Side chains at the interface of a minibinder and a DUF523 domain-containing protein

The surface that this binder covers on its target, a DUF523 domain-containing protein, is a largely hydrophobic strand flanked by helices and loops, with several charged side chains nearby. The binder is a 73-residue miniprotein that meets it with its second and fourth helices.

Target sequence: MFLISGCLIGINCKYNGSNNKNREVVELVKKGLAVPFCPEQLGGLPTPRYASEIQQGSGEDVLEGRARVINQIGQDVTENFKRGAEEALKLAKILGTKFAILKSKSPSCGYGKIYDGSFSGVLVNGNGVTAALFLKNGIKVITEKDEIKKSLSFN

Starting binder sequence: NNLSEEERKRRMRERIPELVDRMGPIALHAMLLHVQAPAGEDEPVTRANLRAKLETLTEEELRVLVAVGEKMV

Computed backbone of the complex, before any changes:
């Protein structure tokens, strides 16, 4: 049973109006093969909320105390992101999760690429806070931009 | 067994709140999002509106929720 970012099924994506819903992921949830979660909500952040970007680092740096997460109005939400990642890992352990499908580029869920902290659309190599914690704990991460069916076939 | 669809749905609608009442906050978070998922972009599901939301679900949707909920307790 996989964990998936809730915005991939149309949950928690309302603030910017973008279409994050992924039909293949929705079908996995409908079949009981995937369980949705939102690490930012688990960490105590409201819906709706301001966008956030990791400052001068990656999710690994945030977990190690070397970087912060700041929202677009300058509020420090680092502890919310760290708590959300830790709570999501507990959920993964409850479910015995080996795989997560996480929303690309997100400061919590991004895998391989994240925004650079300038709020200007610039991407850098790196992982979001939840993605980094999952990888550290042996949970494989893919995004909605990967070939989900192909990735599942080789596990 | 020979239970009607309405009887099977009624039993599942009672089982899901029983499971939810046994869940800690982390499992509850995931379960409530899972209940919301069939509708997608509807109003968030909470403890207060859970039973009303379950009334809108198909037998297959309810069966999946029972199975997922059993793994979380």

All structures and binding outcomes here are computed predictions, not measurements. Each trial is made on the best design so far, called the baseline, and compared with it.

Binder Met72, in the fourth helix, rests against target Val35 and Leu95. Does the Met72Gln variant bind less well than the baseline? Yes, it is predicted to bind less well, so Met72 stays. The variant cannot be placed reliably, and a polar amide probably suits these hydrophobic neighbours poorly.

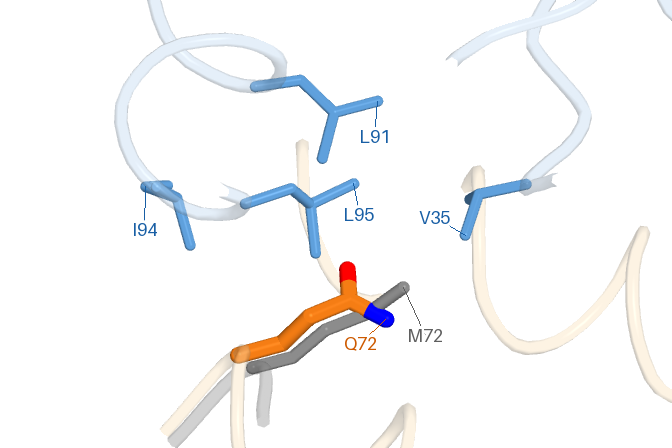
Met72Gln beside target Val35 and Leu95, with the old side chain gray, the new one orange and target residues blue. Throughout, dashed lines are the polar contacts of just the one model drawn; only those that persist from model to model count as bonds in the text.

Binder Ile26, in the second helix, touches target Glu87, Lys90 and Leu91, while binder Asp42, in a loop, makes no lasting contact. Does Ile26Val together with Asp42Ser outperform the baseline? It does, by a large predicted margin, and both replacements are carried forward. Val26 keeps target Glu87 and Leu91 and trades Lys90 for Leu42, while Ser42 still has no regular partner. The smaller valine may seat the helix better, but the two effects cannot be separated.

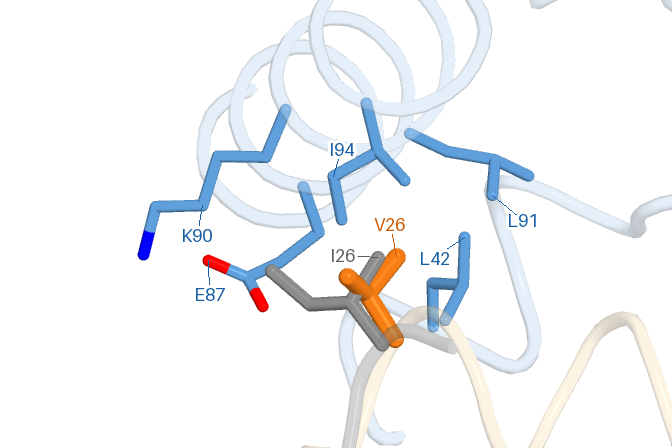
Ile26Val among target Leu42, Glu87, Lys90 and Leu91.

Binder Val68, in the fourth helix, only grazes target Met1, Gly32 and Val35. Were the binder to carry Val68Asp, how would it fare? Far worse than the baseline, the prediction says, with no dependable binding position. Even this light contact may put the carboxylate somewhere too nonpolar for a charge.

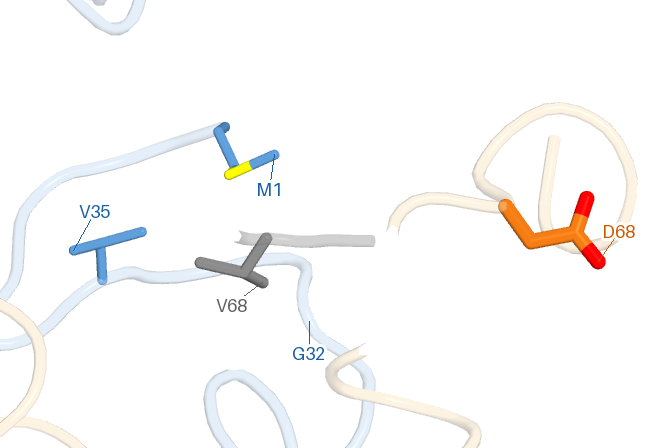
Val68Asp overlaid on the baseline pose, near target Met1, Gly32 and Val35.

Binder Leu33, in the second helix, nestles against target Ile11, Pro36 and Phe37. Does Leu33Gly weaken the interaction? Yes, predicted binding falls sharply, and the binder's placement becomes uncertain. Glycine removes the side chain covering this hydrophobic patch and probably loosens the helix too.

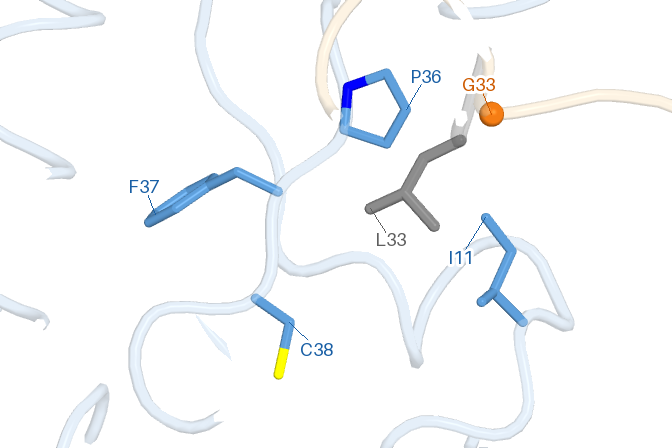
Leu33Gly overlaid on the baseline pose, facing target Ile11, Pro36 and Phe37.

Say the same leucine, over target Ile11, Pro36 and Phe37, undergoes Leu33Pro instead. Gain, loss or no real change? A large predicted loss, so Leu33 stays. No clear binding arrangement emerges. Proline is nonpolar, but it lacks leucine's reach and a backbone amide hydrogen, so it likely spoils both packing and helix.

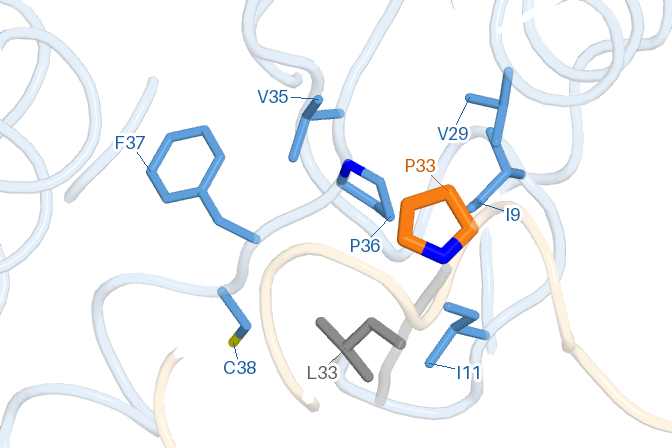
Leu33Pro overlaid on the baseline pose, by target Ile11, Pro36 and Phe37.

Binder Lys71, in the fourth helix, lies against target Met1. Does Lys71Tyr leave binding unchanged? No, computed binding drops steeply, and the variant has no reliable position. A rigid ring may fit badly where a flexible, charged chain lay.

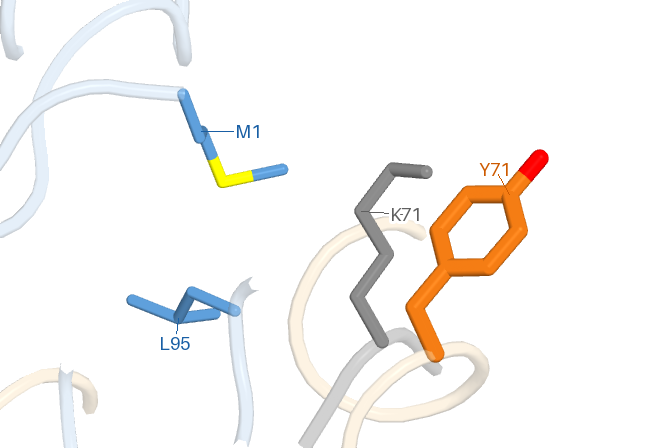
Lys71Tyr overlaid on the baseline pose, near target Met1 and Leu95.

Lys71Gln puts a neutral amide in place of that lysine beside target Met1. Does this variant bind less well than the baseline? Yes, far less well in the prediction, again without a trustworthy pose, and Lys71 stays. Since slender glutamine also fails, lysine's charge or length may matter, though the Met1 contact alone does not explain so large a loss.

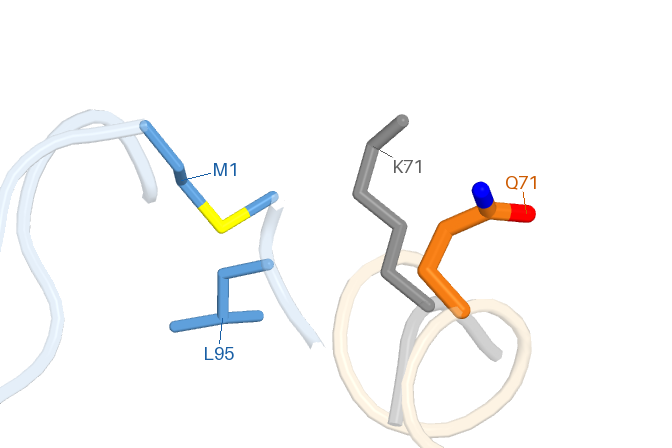
Lys71Gln overlaid on the baseline pose, near target Met1 and Leu95.

Binder Val26 sits against target Leu42, Glu87 and Leu91. Is it correct to say that Val26His outperforms the baseline? No, it is predicted to underperform badly, and its contacts cannot be assigned with confidence. The larger, more polar ring probably fits poorly between the target's leucines.

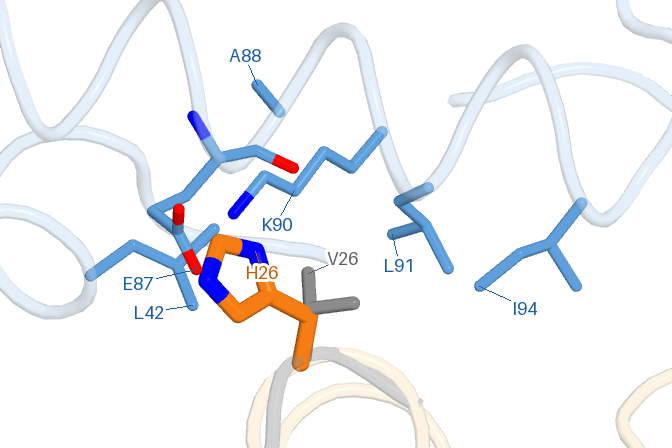
Val26His overlaid on the baseline pose, among target Leu42, Glu87 and Leu91.

Binder His29, in the second helix, touches target Phe37, Cys38 and Leu42 and hydrogen-bonds to the Cys38 backbone. How would a binder carrying His29Leu fare against the baseline? It is expected to fare far worse, and it finds no convincing placement. Leucine's side chain cannot make that hydrogen bond, which may help hold the helix in register.

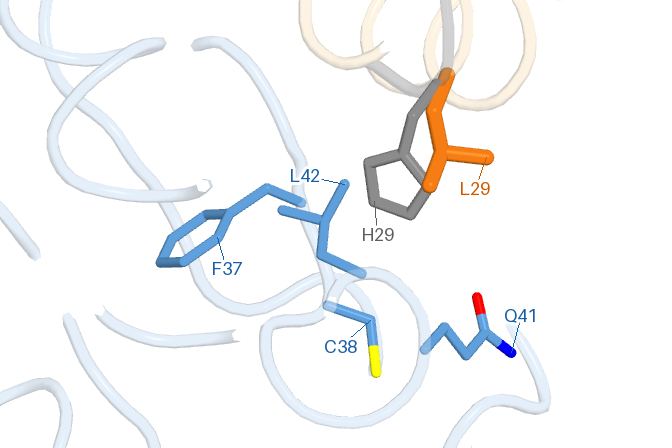
His29Leu overlaid on the baseline pose, beside target Phe37, Cys38 and Leu42.

Binder Met72 contacts target Val35 and Leu95. Does Met72Leu weaken the interaction? No, the modelled interaction tightens, and Leu72 joins the baseline. It touches only target Leu95, and binder His34 also loses its contact with target Val35. These contacts do not explain the gain, though leucine may help by staying hydrophobic while being less flexible than methionine.

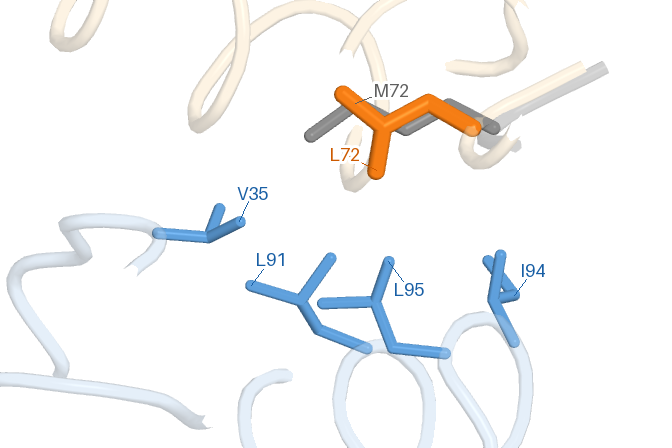
Met72Leu beside target Val35 and Leu95.

Binder Pro38, in the second helix, just brushes target Lys30. With Pro38Ile, is there a gain, a loss or no real change? A predicted gain, and Ile38 is carried forward. It rests against target Lys30, and binder His34 regains target Val35. Isoleucine probably covers the lysine's hydrocarbon stem better, and removing proline may also steady the helix.

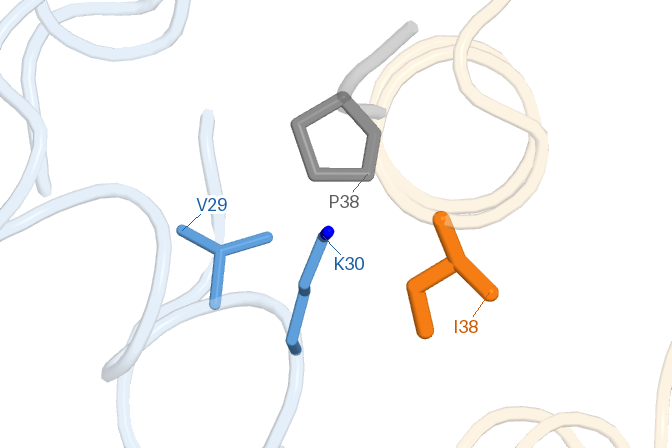
Pro38Ile near target Val29 and Lys30, with the old binder overlaid on the new pose.

Binder His29 still meets target Phe37, Cys38 and Leu42, with its hydrogen bond to Cys38. Does His29Met leave binding unchanged? No, predicted binding goes down. Met29 touches target Gln41 and Leu42 but gives up Phe37 and Cys38, and binder Val26 loses target Glu87. The new packing apparently cannot make up for the missing ring and hydrogen bond.

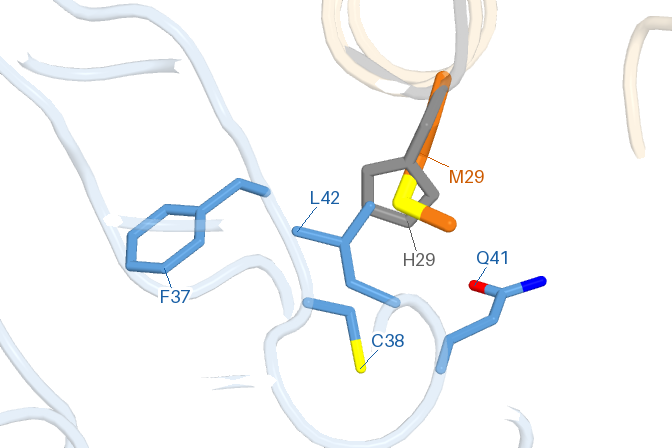
His29Met among target Phe37, Cys38, Gln41 and Leu42.

Binder Ala37, in the second helix, makes only glancing contact with target Ile9, Ile11, Val29 and Lys30. Does the Ala37Val variant bind less well than the baseline? No, it is predicted to bind about as well, and the baseline keeps alanine. Val37 settles against target Ile9 and Val29, but the added packing seems to bring no net benefit.

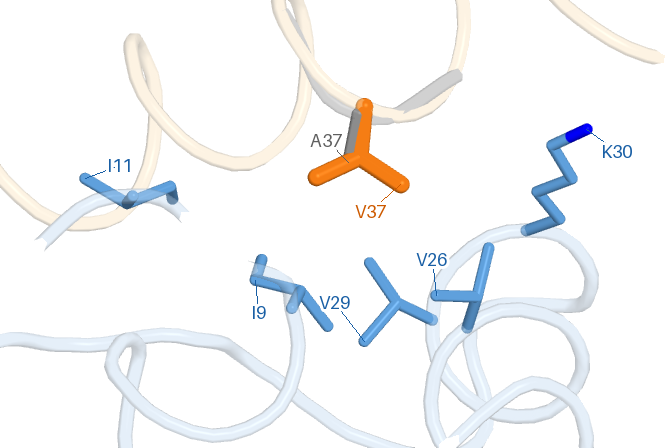
Ala37Val near target Ile9, Ile11, Val29 and Lys30.

Binder His34, in the second helix, touches target Val29, Val35 and Pro36 and hydrogen-bonds to the Val29 backbone. Is it fair to say that His34Asn outperforms the baseline? No, computed performance is on par, and histidine stays. Asn34 retains only target Pro36, which suggests that this hydrogen bond is dispensable.

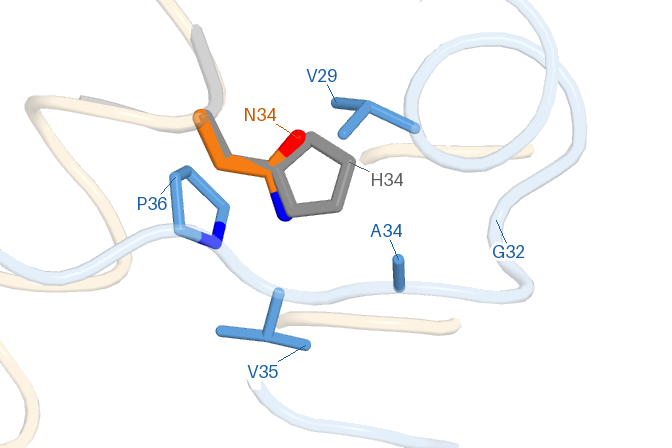
His34Asn beside target Val29, Val35 and Pro36.

Binder Val26 contacts target Leu42, Glu87 and Leu91, while binder His29 engages target Phe37, Cys38 and Leu42. Were the binder to carry both Val26Lys and His29Ser, how would it fare? Far worse than the baseline by prediction, with no settled pose. Lysine brings a charge near the target's leucines, and serine is probably too short for histidine's hydrogen bond. Either or both could be responsible.

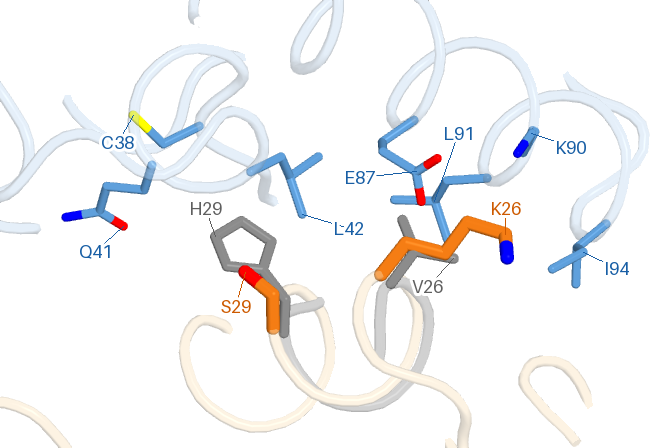
Val26Lys and His29Ser near target Cys38, Leu42, Glu87 and Leu91.

Binder Ala30, in the second helix, lies against target Leu91. Does Ala30Lys weaken the interaction? Yes, the modelled interaction weakens greatly, leaving the binding position unclear. A long, charged side chain probably has neither room nor enough water where alanine's methyl group fits.

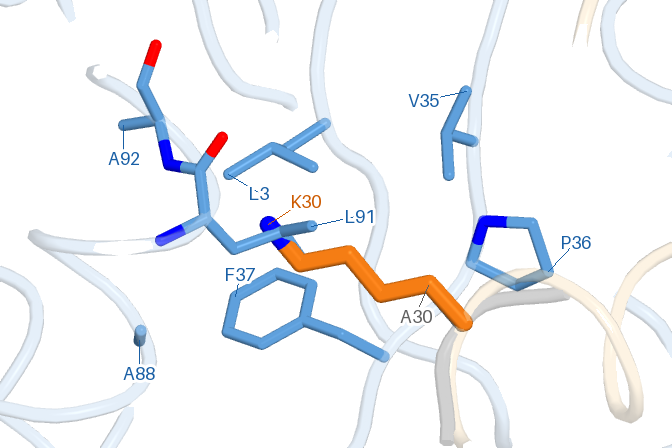
Ala30Lys overlaid on the baseline pose, among target Val35, Phe37 and Leu91.

Say binder His34, which touches target Val29, Val35 and Pro36 and bonds to the Val29 backbone, undergoes His34Met. Gain, loss or no real change? No real change is predicted, so the baseline stands. Met34 contacts target Val29 and Pro36, and binder Ala37 now rests on target Ile9. As with asparagine, losing the hydrogen bond appears to cost little.

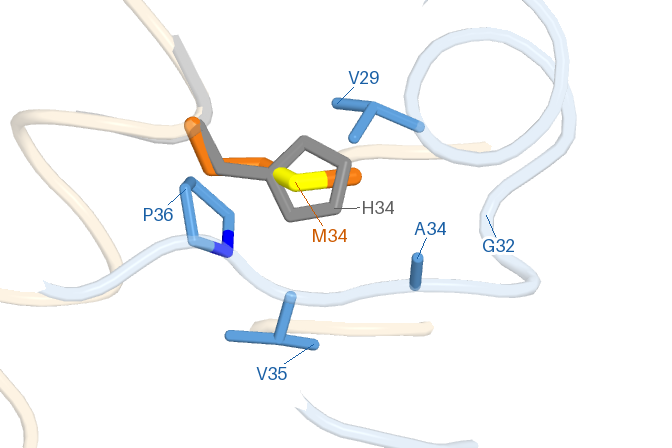
His34Met beside target Val29, Val35 and Pro36.

His29Phe changes the binder ring that meets target Phe37, Cys38 and Leu42 and bonds to the Cys38 backbone. Does it leave binding unchanged? No, computed binding goes down, and His29 stays. Phe29 touches target Cys38, Gln41 and Leu42 but loses Phe37 and the hydrogen bond. Taken with leucine and methionine, this suggests that histidine's polar ring supplies something hydrophobic bulk cannot.

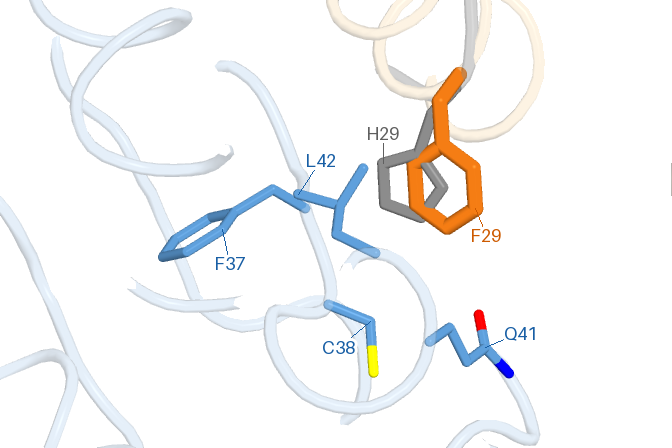
His29Phe among target Phe37, Cys38, Gln41 and Leu42.

The best design overall carries Ile26Val, Pro38Ile, Asp42Ser and Met72Leu. It is predicted to bind far better than the start, with a confidently modelled interface.

Its sequence is: NNLSEEERKRRMRERIPELVDRMGPVALHAMLLHVQAIAGESEPVTRANLRAKLETLTEEELRVLVAVGEKLV

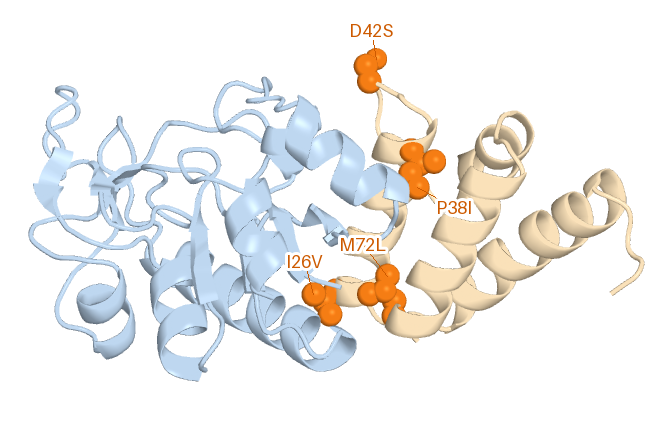
The whole final complex, with the target pale blue, the binder pale orange and side chains that differ from the start as orange spheres.

The predictions favor a binder whose second helix combines snug hydrophobic packing with a hydrogen bond from His29 to the backbone of target Cys38. They favor binder Leu33 over target Ile11, Pro36 and Phe37, a small Ala30 against target Leu91, and Ile38 against target Lys30. A compact, nonpolar valine suits binder position 26, although its gain is seen only together with Ser42. On the fourth helix, they favor Val68 and Lys71 beside target Met1, and Leu72 against target Leu95.

Binder position 34 tolerates asparagine or methionine, and position 37 tolerates valine. The predictions argue against charge at binder positions 30 and 68, histidine at 26, glutamine at 72, glycine or proline at 33, and every replacement tried for His29 or Lys71.